The site on this type II toxin-antitoxin HicB family antitoxin from Methanothrix posed a mixed chemical problem. Leucine, valine, methionine and phenylalanine side chains lay among acidic and basic ones, so a binder had to cover greasy surface without burying charges or backbone groups unpaired. All structures and binding outcomes here were computed from modelled interfaces, and none was measured.

Target sequence: MASQASAIEFLERYPLLEFQVGVRKFLPLVVTSLQVDYDQGLWSVSLPFLDAVGISSDFQEARQRLFEYIDLLWNEYVLCPEEDLGETGRMQRNLLLELFSVS

Starting antibody Fv: VH: QVQLVQSGAEVKKPGASVKVSCKASGYDFTSSIINWMRQAPGQGLEWMGWILPDKGFTTYADKFQGRVTFTLDTSISTAYMELSRLRSDDTAVYYCARTDLPSSETIRTFDIWGQGTLVTVSS VL: DVVMTQSPLSLPVTLGQPASISCRSSQSVVNSAGDTLLHWYLQKPGQSPQLLIYLASNRFSGVPDRFSGSGSGTDFTLKISRVEAEDVGVYYCMQKTQEPATFGQGTKLEIK

A model of the two together, with the target as the first chain:
């Protein structure tokens, strides 16, 4: 587990900031960082608490793939009629609403 | 019954750390968020951040970043708040409170609160 | 940070009379789903806060119908149609549209 000093350094290097996917702009409502790993020529850029990851040999492409997956989650859970969601789906919907404002 | 039960009062010296526990019962611990607030004597409420018991995600209010740590023991449905490098102005009652994720009717509310834990910091 | 301003800060009320508490936010408290994330809590003497009104106007389970919330935009009001002895305590409005969650300063209601 990273120390508080390491957590602050990680926030400075890989902060979760505003991003855009197509026409949707995502503003993070929390202060946190991306998890970033590099192994055998591949970047993994993730938000583990959403089970979301982007993977690529190019860092910026890995980040973009993560953001595209978050946009897919938004479509699936937030833009889906609530009556079509079960309890797990509503939990996911409400978590995404805690994390992002989308315009 | 749904409840959050906190550990007992603490007296600490400046520079020490304190760890407050918050035990959940009567609901699925992993289906909610645990928020932490504090209230200095005679003052209002101040939000400190939250933790997601399912995945361990934490976020802290900027004022407390670097001094506060939220942790979990999911085997006993318990959340912890640790505040380090205590100062006299950290004297307050500390509360944990639940946000119920399945309920869309109470989005971002604190619908169940612990009883509070008084932390007194004095030399 | 979204600043929440309550008035009055002290509210002495005659038993059985109405009471009204104002809360103003420094910016909109509406989230991406269109919900107005303005909530009211009551902290009775010696107790932890309890949820009273959620989403500006909905009474939480077990809250008497003499309590009502209203407002939109940045201006919100909590009303008690007929104050009872058990209503004594400090009332807080709160928003959580983005971090940090912020509370008003509190309104202390007491029977005069």

Numbering is sequential along each chain. Antibody residues are marked VH or VL, and unmarked residues belong to the target. Each variant was compared with the parent sequence, meaning the best design up to that point.

VH Phe57Met, in CDR-H2, greatly weakened predicted affinity. The phenylalanine ring had rested against Val30, Thr32, Phe49 and Leu99, bridging a target loop and helical surface. With methionine, no reliable bound arrangement emerged. Methionine is also nonpolar, so the ring's flat, rigid shape probably mattered.

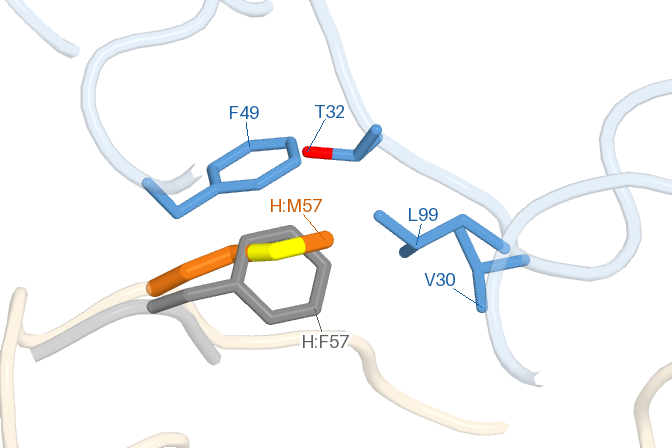
VH Phe57Met is shown with the old side chain in gray, the new one in orange, and target Val30, Thr32, Phe49 and Leu99 in blue. The close-ups each come from a single predicted structure, whose polar contacts are dashed; the text follows the consensus of the predictions, so the two can differ.

When VH Trp50Arg was applied, modelled binding weakened sharply. This CDR-H2 tryptophan had lain against Leu99, and the variant could not be placed on the target with confidence. A flexible, charged side chain was presumably a poor partner for a leucine.

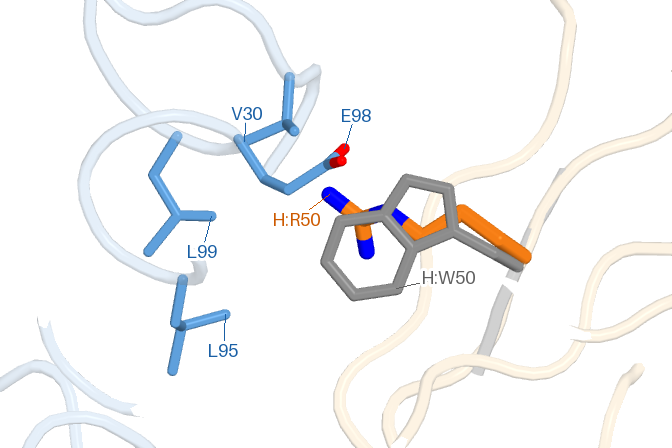
VH Trp50Arg is overlaid on the parent's pose beside target Val30, Leu95, Glu98 and Leu99.

Against the parent sequence, the VH Ile33Val variant lost heavily on predicted affinity. The CDR-H1 isoleucine had pressed against Glu98, and removing one methyl group left the binding mode uncertain. Valine may have fallen short of the target, although that contact alone hardly explained so large an effect.

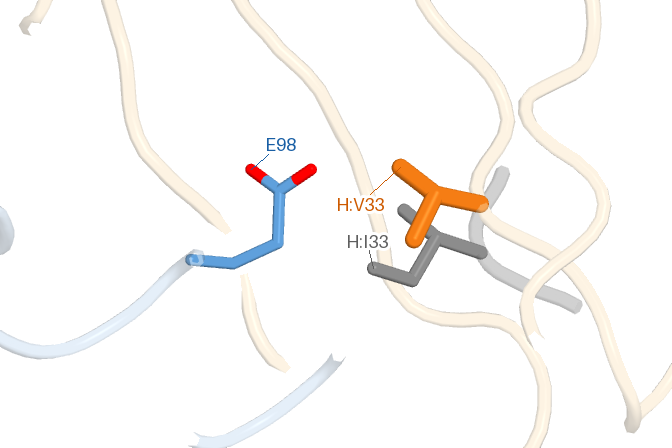
VH Ile33Val is shown next to target Glu98.

Computed affinity following VL Glu99Thr turned out higher, and the substitution was carried forward. The CDR-L3 glutamate had touched Val30 and formed a backbone-to-backbone hydrogen bond with Leu29. Threonine also bonded to the Leu29 backbone but leaned on Leu29 itself, while VH Phe57 lost contact with Leu99. A small, neutral, polar side chain plausibly suited this hydrophobic loop better than a carboxylate.

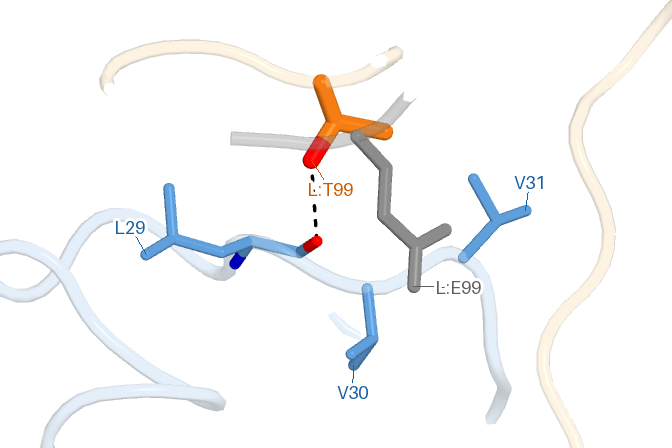
VL Glu99Thr is shown with target Leu29, Val30 and Val31.

For VH Leu101Trp, binding was expected to fall steeply. The CDR-H3 leucine had nestled against helical Met91 and Asn94, with its backbone hydrogen-bonded to Asn94. The variant gave no dependable complex, suggesting that an indole was too bulky to sit so near the helix.

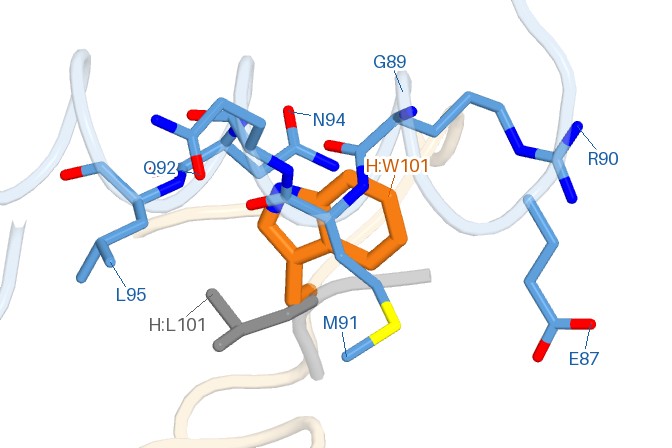
VH Leu101Trp is overlaid on the parent's pose near target Arg90, Met91, Asn94 and Leu95.

VH Phe57His severely reduced predicted affinity. In this parent sequence the phenylalanine covered Val30, Thr32 and Phe49, whereas histidine left the docking unresolved. A flat ring alone was apparently insufficient when it was smaller and more polar.

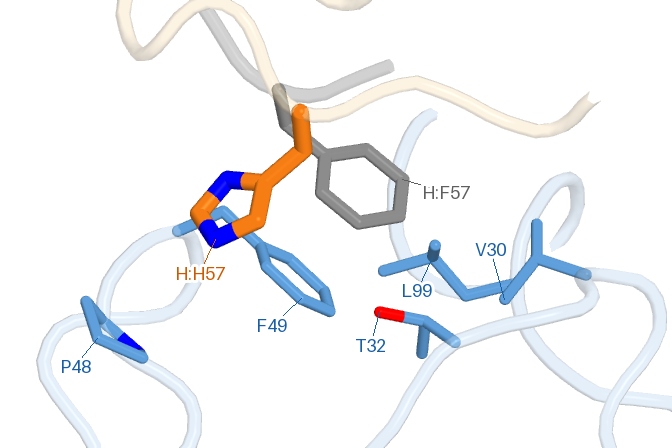
VH Phe57His is overlaid on the parent's pose among target Val30, Thr32, Pro48, Phe49 and Leu99.

When VH Phe57Tyr was introduced, the modelled association became far weaker. Tyrosine retained the ring that had met Val30, Thr32 and Phe49, yet no trustworthy pose resulted. Its added hydroxyl may have lacked either room or a hydrogen-bonding partner in this largely nonpolar patch.

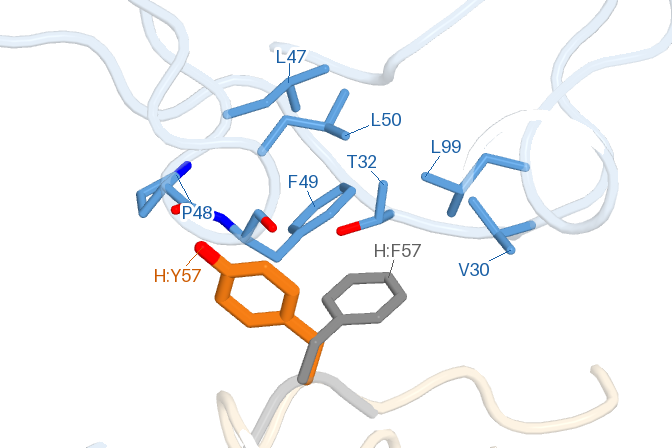
VH Phe57Tyr is overlaid on the parent's pose with target residues including Val30, Thr32, Pro48 and Phe49.

Compared with the parent sequence, VH Thr59Asp lost by a wide margin on predicted affinity. The CDR-H2 threonine had both touched Val30 and hydrogen-bonded to the Val31 backbone. Aspartate lacks the methyl group and the hydroxyl donor and adds a charge, which could explain why the antibody no longer had a well-defined position.

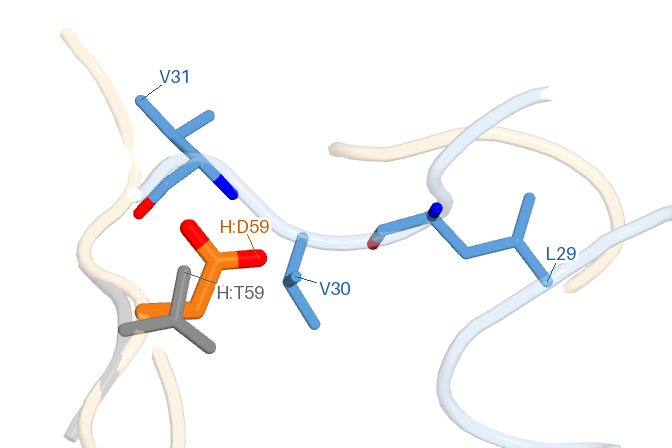
VH Thr59Asp is overlaid on the parent's pose alongside target Leu29, Val30 and Val31.

Predicted affinity after VH Ser103Trp came out much lower. This CDR-H3 serine had bonded to Asn94 through its backbone, and the variant's contacts could not be assigned reliably. Tryptophan has the same backbone groups, so crowding or a change in loop shape seemed the likelier cause.

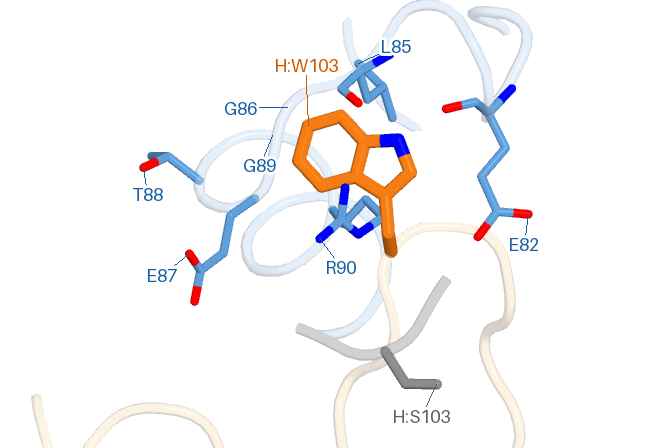
VH Ser103Trp is overlaid on the parent's pose near target Glu82, Leu85, Glu87 and Arg90.

For VH Trp50Ile, the model expected a large drop in binding. The tryptophan now spanned Val30 and Leu99, and isoleucine yielded no convincing complex. Together with the arginine result, this suggested that the position needed the indole's breadth as well as its hydrophobicity.

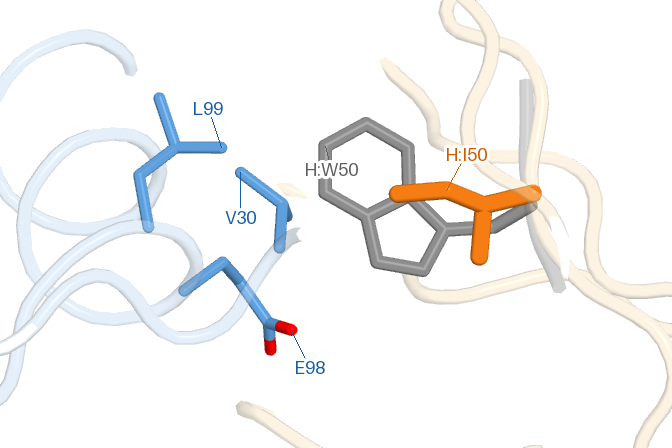
VH Trp50Ile is shown with target Val30, Glu98 and Leu99.

VH Lys55Val cut computed affinity drastically. The CDR-H2 lysine had lain along Phe49 and formed a salt bridge with Asp51, matching neighbouring greasy and acidic groups with one side chain. Valine offered neither the reach nor the charge, a likely reason that its binding mode remained unsettled.

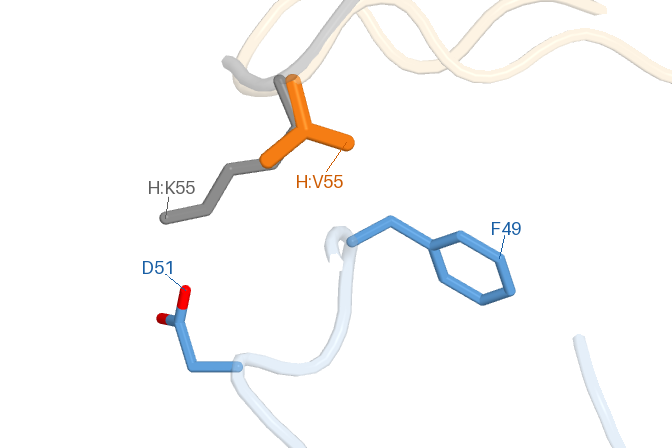
VH Lys55Val is overlaid on the parent's pose beside target Phe49 and Asp51.

When VH Arg108Gly was applied, binding was predicted to strengthen, and this variant became the parent sequence. The CDR-H3 arginine had formed a salt bridge with Glu98 in the starting design, but after VL Glu99Thr it merely rested on Leu97. Glycine made a hydrogen bond from its backbone to Glu98. Nearby, VH Ser104 gained hydrogen bonds to Arg93 and Asn94, and VH Ile107 reached Leu97. Removing a long, underused side chain may have let the loop settle against the helix.

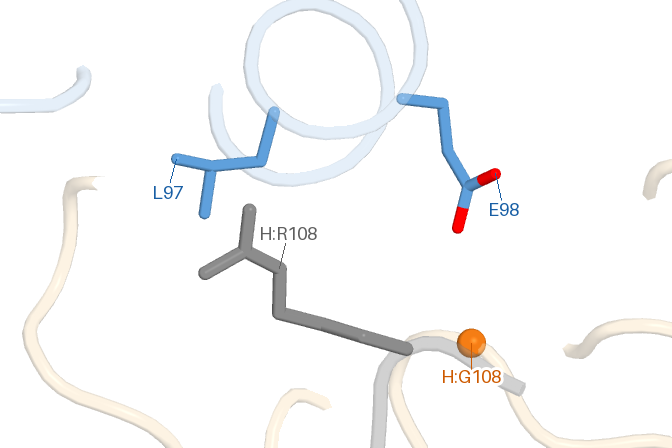
VH Arg108Gly is shown with target Leu97 and Glu98.

Against that parent sequence, VH Phe57Val lost on predicted affinity. Valine kept the contact with Phe49 but gave up Val30 and Thr32. Its neighbours also suffered: VH Trp50 left Leu99, VH Lys55 lost its salt bridge to Asp51, and VH Thr59 lost its bond to the Val31 backbone. A backbone hydrogen bond from VH Ser103 to Asn94 and a salt bridge from VL Asp35 to Arg93 appeared but did not compensate. The phenyl ring thus seemed to help seat all of CDR-H2. The penalty was milder than for the other replacements here, though those had different parent sequences.

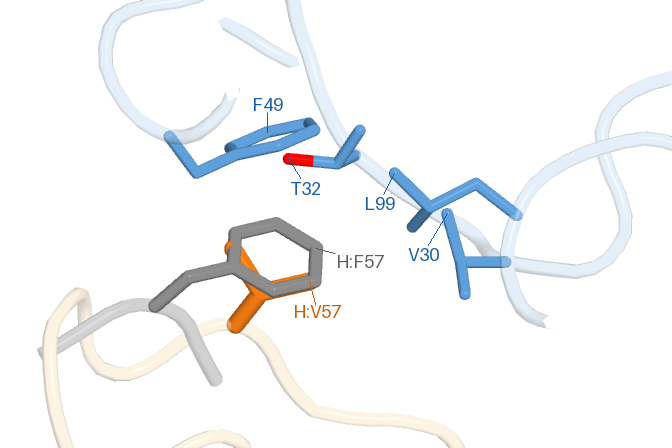
VH Phe57Val is shown among target Val30, Thr32, Phe49 and Leu99.

Modelled affinity following VL Ala33Val was higher, and the substitution was kept. Both alanine and valine at this CDR-L1 position touched Leu97, so no new partner accounted for the gain. Valine's additional methyl groups probably covered the same leucine more fully.

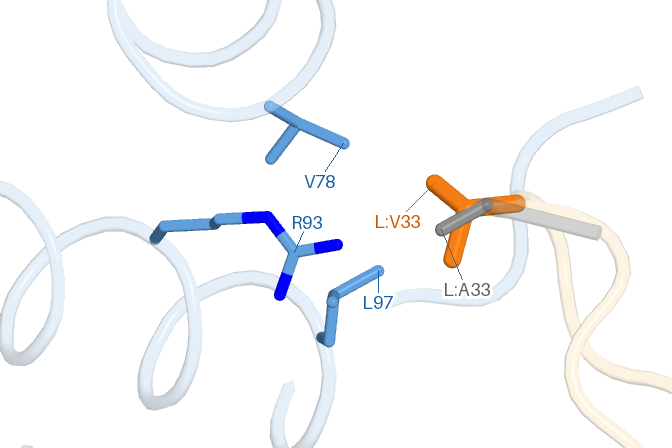
VL Ala33Val is shown near target Val78, Arg93 and Leu97.

For VH Thr58Glu, binding was expected to hold about level, and the parent sequence was retained. Threonine had only grazed Val31, and glutamate made no consistent contact with the target. Although it lay between two sensitive CDR-H2 positions, this side chain appeared to contribute little.

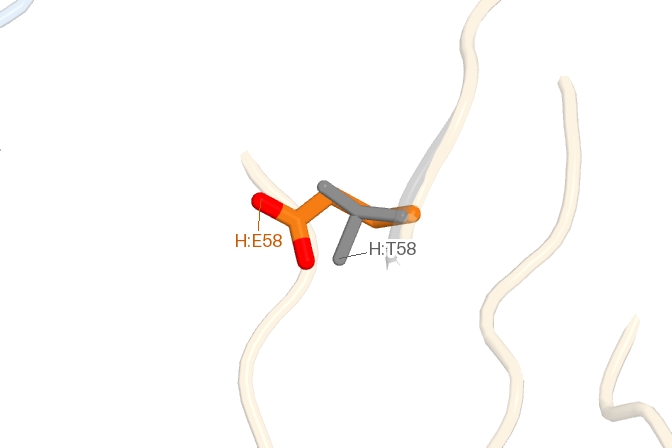
VH Thr58Glu is shown with no target residue close enough to be drawn.

VL Thr99Leu weakened predicted affinity and was not kept. Leucine touched both Leu29 and Val30 but lost threonine's hydrogen bond to the Leu29 backbone. New hydrogen bonds to Gln4, from the VH Val68 backbone and from VH Thr69, did not make up the difference. Alongside the glutamate result, this implied that the loop favored an uncharged hydrogen-bonding partner over extra hydrophobic bulk.

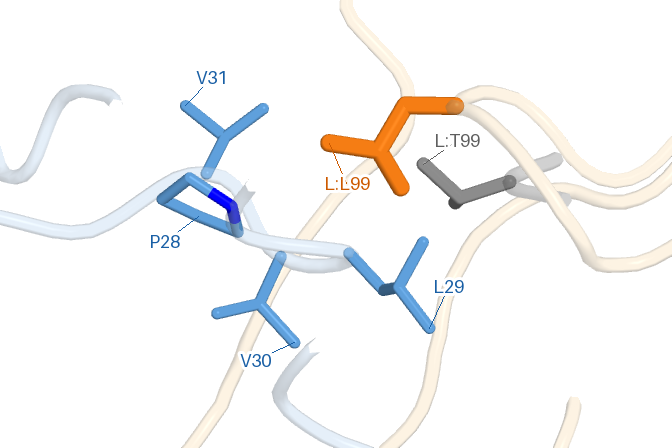
VL Thr99Leu is shown with target Pro28, Leu29, Val30 and Val31.

The best design overall combined VL Glu99Thr, VH Arg108Gly and VL Ala33Val. It was predicted to bind far better than the starting design, with a confidently modelled interface.

Final sequence: VH: QVQLVQSGAEVKKPGASVKVSCKASGYDFTSSIINWMRQAPGQGLEWMGWILPDKGFTTYADKFQGRVTFTLDTSISTAYMELSRLRSDDTAVYYCARTDLPSSETIGTFDIWGQGTLVTVSS VL: DVVMTQSPLSLPVTLGQPASISCRSSQSVVNSVGDTLLHWYLQKPGQSPQLLIYLASNRFSGVPDRFSGSGSGTDFTLKISRVEAEDVGVYYCMQKTQTPATFGQGTKLEIK

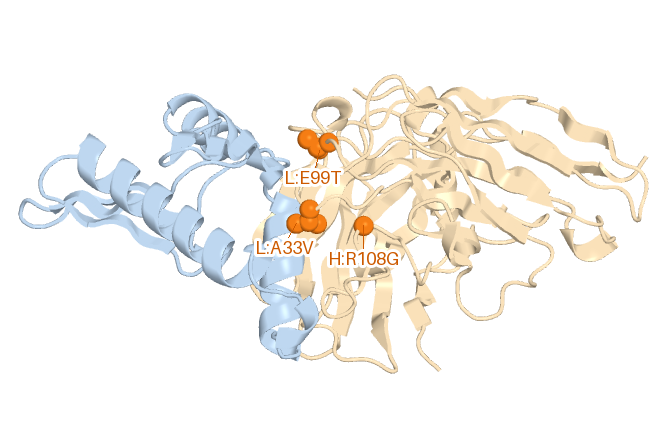
The whole final complex is shown with the target in pale blue, the antibody in pale orange, and the side chains that differ from the start as orange spheres.

On this target, the predictions favored a CDR-H2 with phenylalanine at VH 57 over Val30, Thr32 and Phe49, and tryptophan at VH 50 across Val30 and Leu99. Beside these aromatics they favored side chains with both polar and nonpolar roles: lysine at VH 55 for Phe49 and Asp51, and threonines at VH 59 and VL 99 for the loop from Leu29 to Val31. Along the helical surface from Met91 to Glu98, size appeared decisive, with isoleucine preferred at VH 33, leucine at VH 101, serine at VH 103, glycine at VH 108 and valine at VL 33. VL Lys96 supplied a salt bridge to Glu98, although its importance went untested.

The predictions argued against replacing either aromatic, even conservatively, shortening VH Ile33 or VH Lys55, or putting tryptophan at VH 101 or VH 103. They also disfavored acidic side chains facing the Leu29 to Val31 loop, and trading a hydrogen bond to its backbone for more hydrophobic contact.